A tryptophan on the target, a GNAT family acetyltransferase from Weissella, sits beside a patch of leucines and a phenylalanine. A 74-residue minibinder lays its second helix across this surface.

Target sequence: MLTYKIDDEIYLSLPRPEIDSTALFKLINDSRNELIPWLPWVLKIKSIADERETLKRNTHSLDTTHSLNLVIWYKNEIVGSISLKNWDKNNKKIEIGYWLGTEFTGKGIMLRSLKGVCDLAFNKFEVHKIEIYVASDNHASNQIPKNTGFYLEAKLRDHALLFNRFHDENLWSLLDHEWRNQ

Starting binder: VTVEELAKRIKKLIKESEELKSPEGFQLKMRLEQLLEEVEELDEDDEEAIEDYDERIEYLAKKLKRIQEEEAAQ

Predicted complex (target, then binder):
Amino acid sequence: MLTYKIDDEIYLSLPRPEIDSTALFKLINDSRNELIPWLPWVLKIKSIADERETLKRNTHSLDTTHSLNLVIWYKNEIVGSISLKNWDKNNKKIEIGYWLGTEFTGKGIMLRSLKGVCDLAFNKFEVHKIEIYVASDNHASNQIPKNTGFYLEAKLRDHALLFNRFHDENLWSLLDHEWRNQ
Amino acid sequence: VTVEELAKRIKKLIKESEELKSPEGFQLKMRLEQLLEEVEELDEDDEEAIEDYDERIEYLAKKLKRIQEEEAAQ
């Protein structure tokens, strides 16, 4: 299995639909109560087969593939996912999204993973700007871009419709020269 | 088609993928590197597997060309 190493404890991999779907589904299922308020797609993942199909779609999204979906490993266990999406090569921008299993929060895993993906985006993909959208009320998730050095660019009113309710989202951004000056 | 020929084609594609800057290009490189590991473990007598890998390599070669053209089209 090929990996992108972050540090001695953390590495990223491409998803393997037939192999990784069991562990990813278990992680989603064990974390469901914490993920659902922010991530509506979790409702659609009701089985290992649902997760396998999602991973296959992400692996085979050749027609619209402005994305890279990676599995996060911590001490050789699957603990979450981090994705680069909506790559806009003309404006040199990309969006990052992520989730972490509830039992693995508070260990600096997502902070370290985000830093590694920022390095990948700025140095390999040569983007100028990274964007992260986080529900304004998700205080724990907002700490991740904040502690990585992202700028709080905007609070977007009624930006997400989640369970028939509108929620504000924070737009966090980081520029290539800001990353290089850290 | 031999295992050696398959591996040689994959190594060439990996080298060509090094210049890609897109997330798709990065994903393609990782897939090619994984495919090389799998091909190097193939039984030369497993003709069905060799044919399957040959088709997968051709598919990825076409994807590489498409991504190269997209990146050049700025």

At the start, binder S22 and P23 rest against that tryptophan, W87, while binder F26 nestles among target Y4, L68, L120, K124 and F125. All structures and binding changes here are computed predictions, not observations. Each mutant is made from the working design, the best binder so far.

## Mutant 1: L60Y

Binder L60, in helix 3, has no lasting contact with the target. L60Y vs. the working design: predicted to be equivalent. The tyrosine finds no steady partner either, which probably explains the tie. A hydrogen bond to the target's T59 backbone passes from binder R31 to Q27. L60 stays.

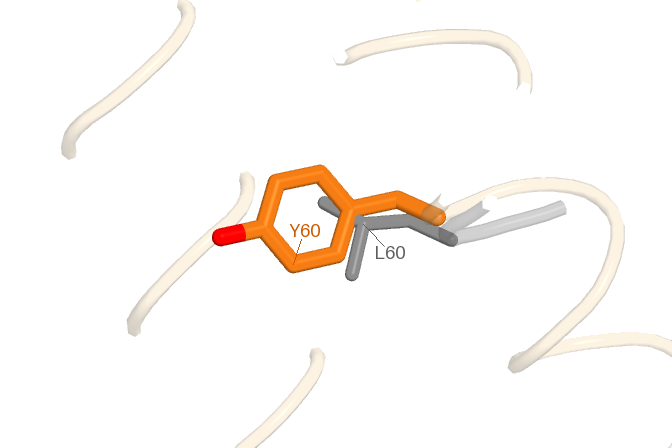
L60Y, with the old side chain gray and the new one orange; target residues, blue in other close-ups, are too distant to appear. In every panel, a dashed line is a polar contact in that particular model; only those that persist from model to model count as bonds in the text.

## Mutant 2: E37D

Binder E37, in helix 2, only grazes target M1 and L2. I'd call E37D neutral for predicted binding. The shorter acid hydrogen-bonds to the M1 backbone, but a bond at a chain end may barely repay the water it displaces. E37 stays.

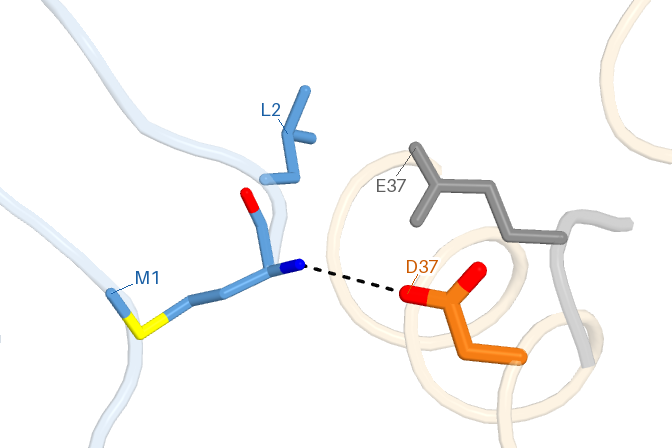
E37D beside target M1 and L2.

## Mutant 3: E24P and R31I

In helix 2, binder E24 touches and hydrogen-bonds to target T65. Binder R31 lies against target L14 and T59, bonding to the latter's backbone. The double change seems to help predicted binding, and both mutations enter the working design.

P24 now meets target W87, and I31 sits against target L14 and L62. Proline suits a helix's first turn and an aromatic neighbour, while isoleucine suits leucines. Nonpolar contact may be worth more here than the lost hydrogen bonds, though this mutant cannot divide the credit.

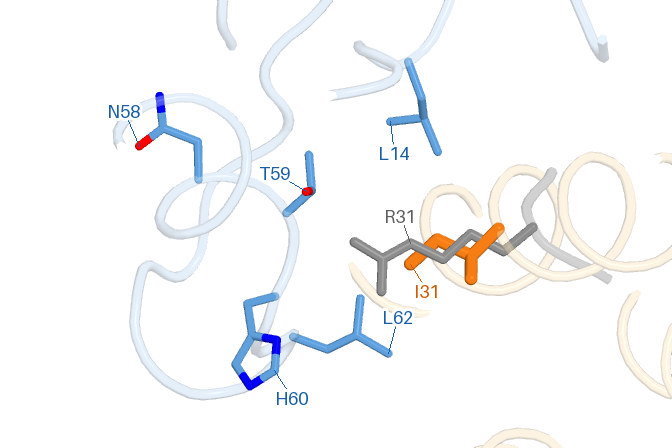
R31I among target L14, N58, T59, H60 and L62.

## Mutant 4: P23L

Binder P23 begins helix 2, against target W87 and F125. If P23L is tested, it is expected to come out level with the working design. Leucine keeps those partners and adds target H66, S67 and L68, while binder R66 loses a salt bridge to target D63. The wider contact may only offset that loss or the loss of proline's rigidity. P23 stays.

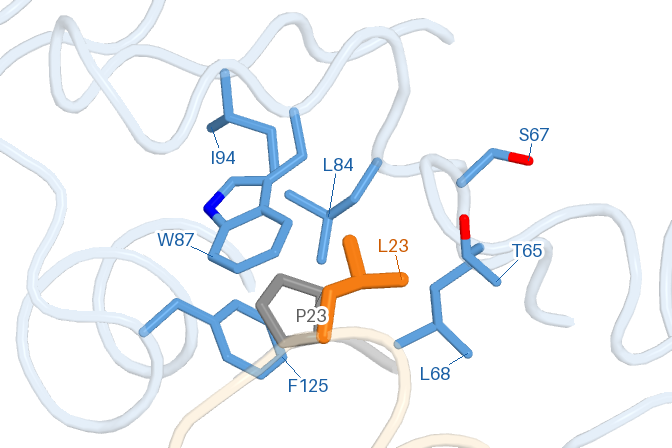
P23L with target S67, L68, W87 and F125 among its neighbours.

## Mutant 5: E33D

Binder E33, in helix 2, leans on target L2. The computed outcome of E33D for engagement of the target is an improvement, and it carries forward.

Aspartate still touches L2 and now hydrogen-bonds to its backbone. Bonds also appear from binder Q27 to the target's S67 backbone and from binder Y59 to target D63. These may contribute, or a shorter side chain may simply fit better.

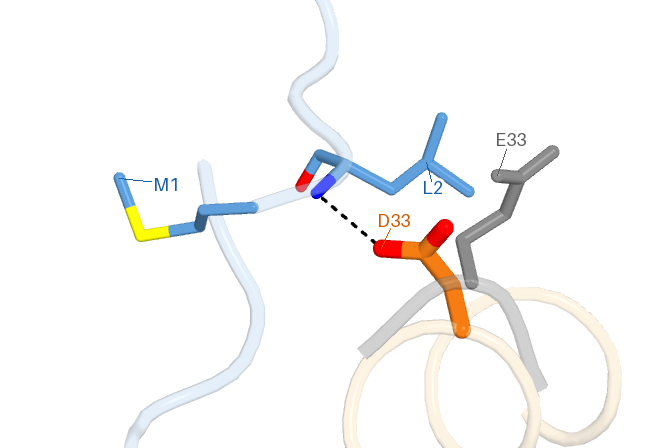
E33D next to target M1 and L2.

## Mutant 6: Q27K and K63R

Binder Q27, in helix 2, touches target L62 and L68 and bonds to the S67 backbone. Binder K63, in helix 3, touches target L62 and forms a salt bridge with D63. Together, Q27K and K63R improve modelled binding, and both are kept.

K27 hydrogen-bonds to the backbone of target N58 and S67 while lying along T59 and L68. R63 retains the L62 contact without the salt bridge. Lysine's ammonium group plausibly suits those backbone carbonyls, but neither mutation is tried alone.

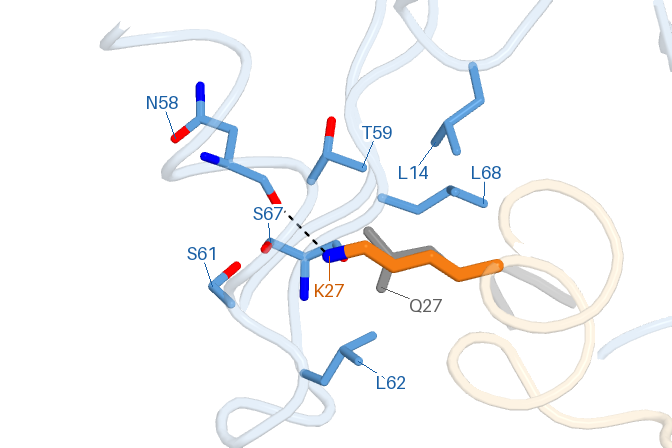
Q27K surrounded by target residues including N58, T59, S67 and L68.

## Mutant 7: P23L

In the updated binder, P23 still rests on target W87 and F125. P23L vs. the working design: again equivalent in the prediction. Leucine adds target S67 and L68, while the backbone of binder E70 loses its hydrogen bond to target K89. Extra contact here apparently brings no net gain, so proline remains.

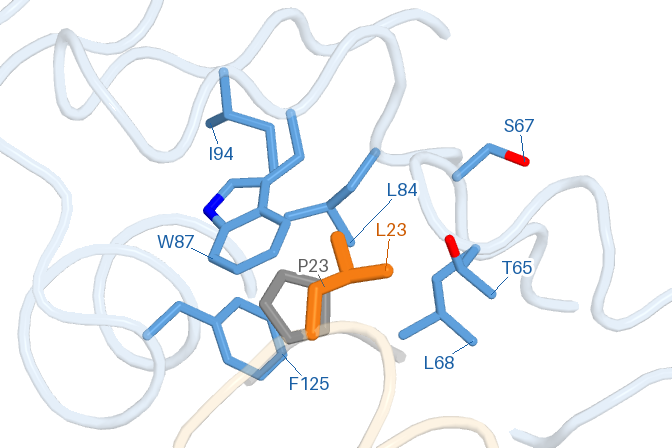
P23L near target S67, L68, W87 and F125.

## Mutant 8: E70W and Q74Y

Binder E70, in helix 3, bonds through its backbone to target K89, which the binder's terminal Q74 also touches. I'd call this pair a loser for predicted binding, and it is dropped.

W70 contacts target T64, W87 and K89 but lacks the backbone bond, and Y74 stays against K89. Removing an acid near that lysine, or leaving large rings partly exposed, could be the cost. Either mutation may be responsible.

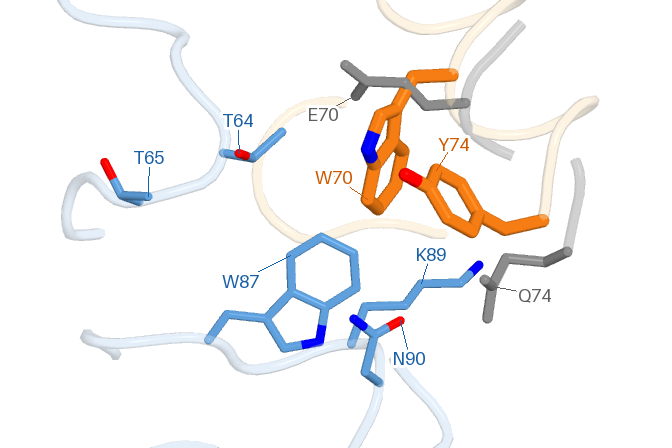
E70W and Q74Y with target T64, T65, W87, K89 and N90.

## Mutant 9: P24E

Binder P24 lies against target W87, and this mutation restores the starting glutamate. The P24E change seems to hurt badly in the model, so P24 stays.

Glutamate forms a salt bridge with target K89 but gives up W87, and binder Q34 loses its bond to the target's P15 backbone. The charge pair apparently cannot replace proline's ring contact and backbone restraint. This suggests that E24P contributes to the gain in mutant 3.

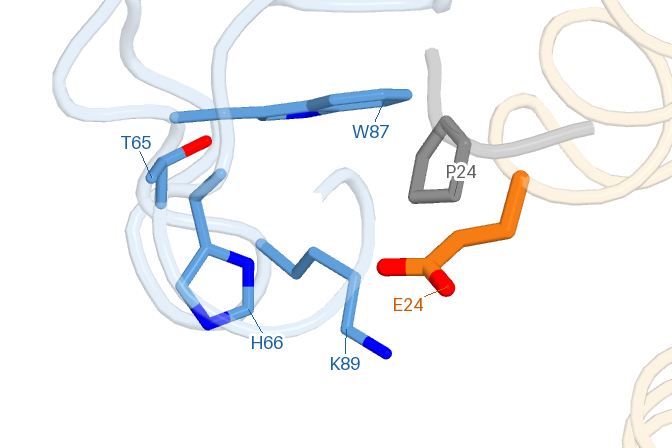
P24E beside target T65, H66, W87 and K89.

## Mutant 10: I31G and R63P

Binder I31 touches target L14, T59 and L62, and binder R63 also touches L62. If I31G with R63P is tested, it is expected to fall behind the working design. Neither is kept.

G31 merely brushes L14, while P63 still meets L62. Glycine strips away nonpolar contact, and both glycine and proline can unsettle the middle of a helix, so either could explain the loss.

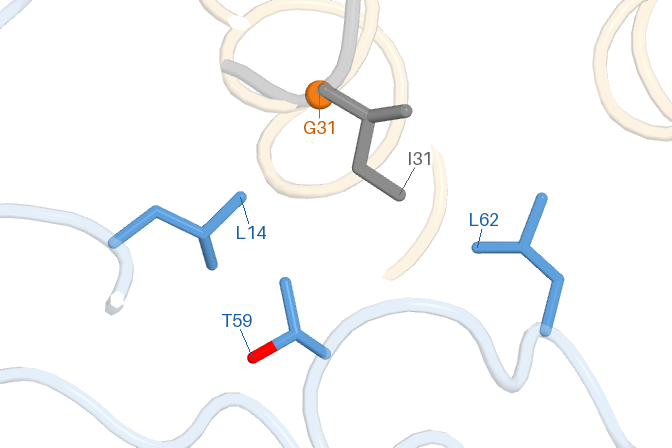
I31G facing target L14, T59 and L62.

## Mutant 11: Y59F

Binder Y59, in helix 3, now makes only glancing contact with target L62 and D63. The predicted outcome of Y59F for engagement of the target is no change. Phenylalanine has no persistent contact, which suggests that the hydroxyl adds little at this edge. Y59 stays.

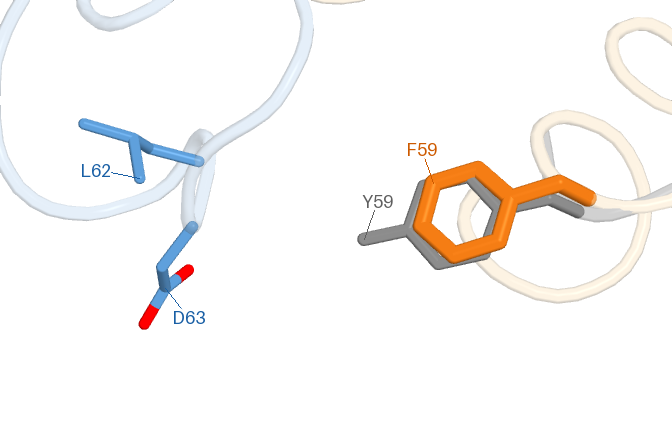
Y59F near target L62 and D63.

## Mutant 12: P23W

Binder P23, against target W87 and F125, becomes tryptophan. P23W greatly weakens predicted binding and is discarded. The mutant cannot be placed reliably on the target, so there are no contacts to explain the loss. Since leucine is tolerated, the likeliest reading is that a large, rigid indole does not fit.

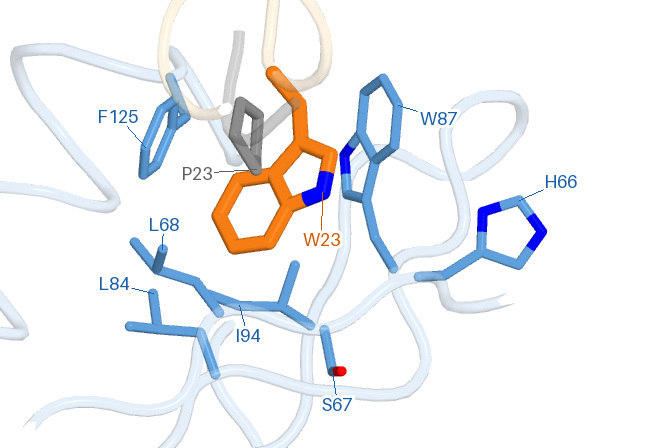
P23W with target residues including L68, L84, W87, I94 and F125.

## Mutant 13: K27R

Binder K27 bonds to the backbone of target N58 and S67 and touches T59 and L68. K27R vs. the working design: predicted to be far weaker. Lysine stays.

Arginine keeps those bonds and the L68 contact, and trades packing against T59 for a bond to its backbone. Binder R56 also gains a bond to target H60. These contacts do not explain so large a loss; perhaps the broad guanidinium group is harder to accommodate.

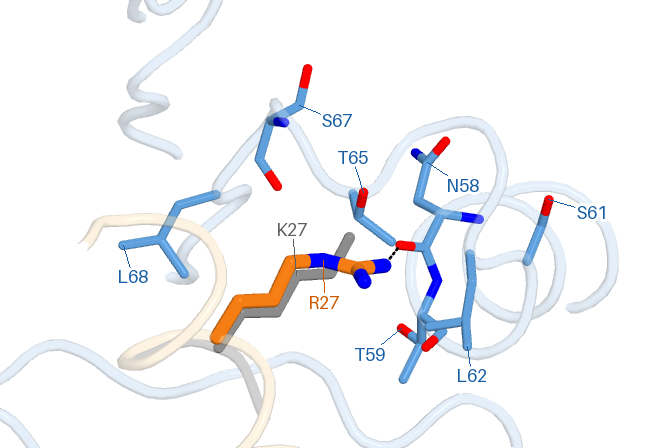
K27R among target N58, T59, S67 and L68.

## Mutant 14: M30W

Binder M30, in helix 2, tucks against target L2, S13, L14 and L70. I'd call M30W a loser for modelled binding, and methionine remains. Tryptophan keeps S13, L14 and L70 but exchanges L2 for target T3 and Y4. A flexible methionine probably follows this surface better than a flat ring can.

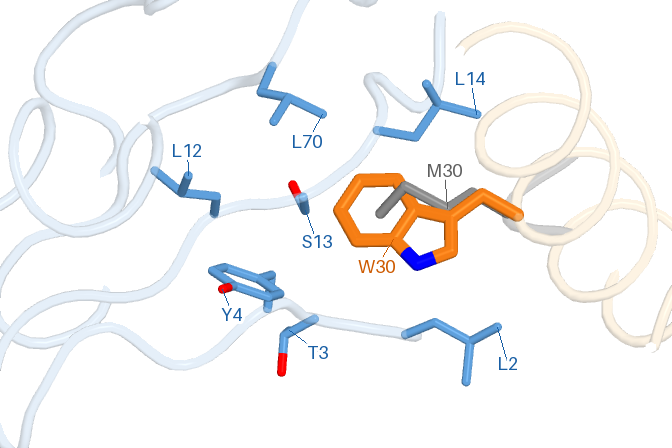
M30W with target L2, T3, Y4, S13, L14 and L70 around it.

## Mutant 15: P23M

Binder P23, still on target W87 and F125, becomes methionine. The P23M change seems to do nothing for predicted binding, so proline is retained. Methionine also reaches target H66, S67, L68 and I94, but binder S22 slips off W87. As with leucine, a flexible chain appears to fit without offering a net advantage.

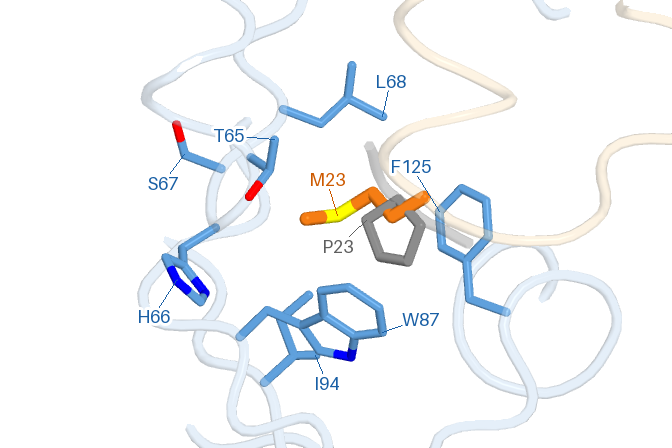
P23M amid target H66, S67, L68, W87, I94 and F125.

## Mutant 16: D33G

Binder D33 touches target L2 and bonds to its backbone. If D33G is tested, it should, by this prediction, come out ahead of the working design. It is kept.

Glycine hardly touches L2, so the aspartate's bond looks dispensable. Elsewhere, the backbone of binder L20 gains a bond to target K124, and binder K29 no longer sits near that like charge. Each shortening at position 33 helps, perhaps by letting the helix settle more comfortably.

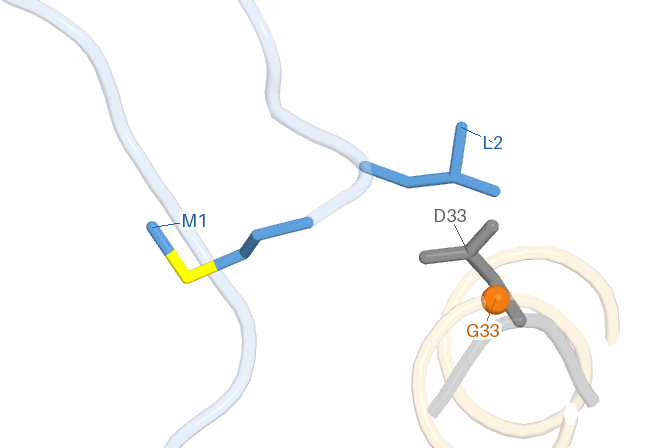
D33G alongside target M1 and L2.

## What this target wants

The best design overall is mutant 16, carrying E24P, Q27K, R31I, E33G and K63R. It is predicted to bind far better than the start, and its interface is modelled with confidence.

Final binder: VTVEELAKRIKKLIKESEELKSPPGFKLKMILGQLLEEVEELDEDDEEAIEDYDERIEYLAKRLKRIQEEEAAQ

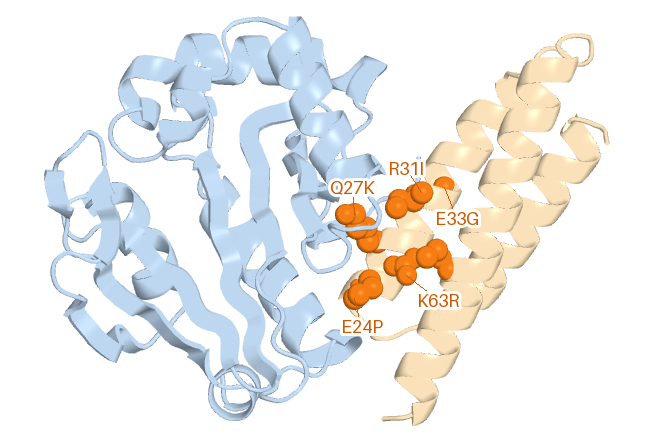
The final complex, with the target pale blue, the binder pale orange and side chains that differ from the start as orange spheres.

The predictions favor an interface carried by binder helix 2. Compact prolines at 23 and 24 meet target W87, and F26, never varied, occupies the neighbouring hydrophobic patch. Leucine or methionine at 23 does about as well as proline. Binder position 27 prefers lysine, reaching the backbone of target N58 and S67. Flexible, nonpolar M30 suits the surface around target L14, and position 33 does best with glycine. Binder I31 and R63 cover target L62, although each is only tried alongside another mutation.

The predictions argue most strongly against tryptophan at 23, glutamate at 24 and arginine at 27. They also disfavor tryptophan at 30, the aromatic pair at 70 and 74, and glycine at 31 combined with proline at 63. On this target, they favor side chains of fitting size and shape over those that merely add contacts.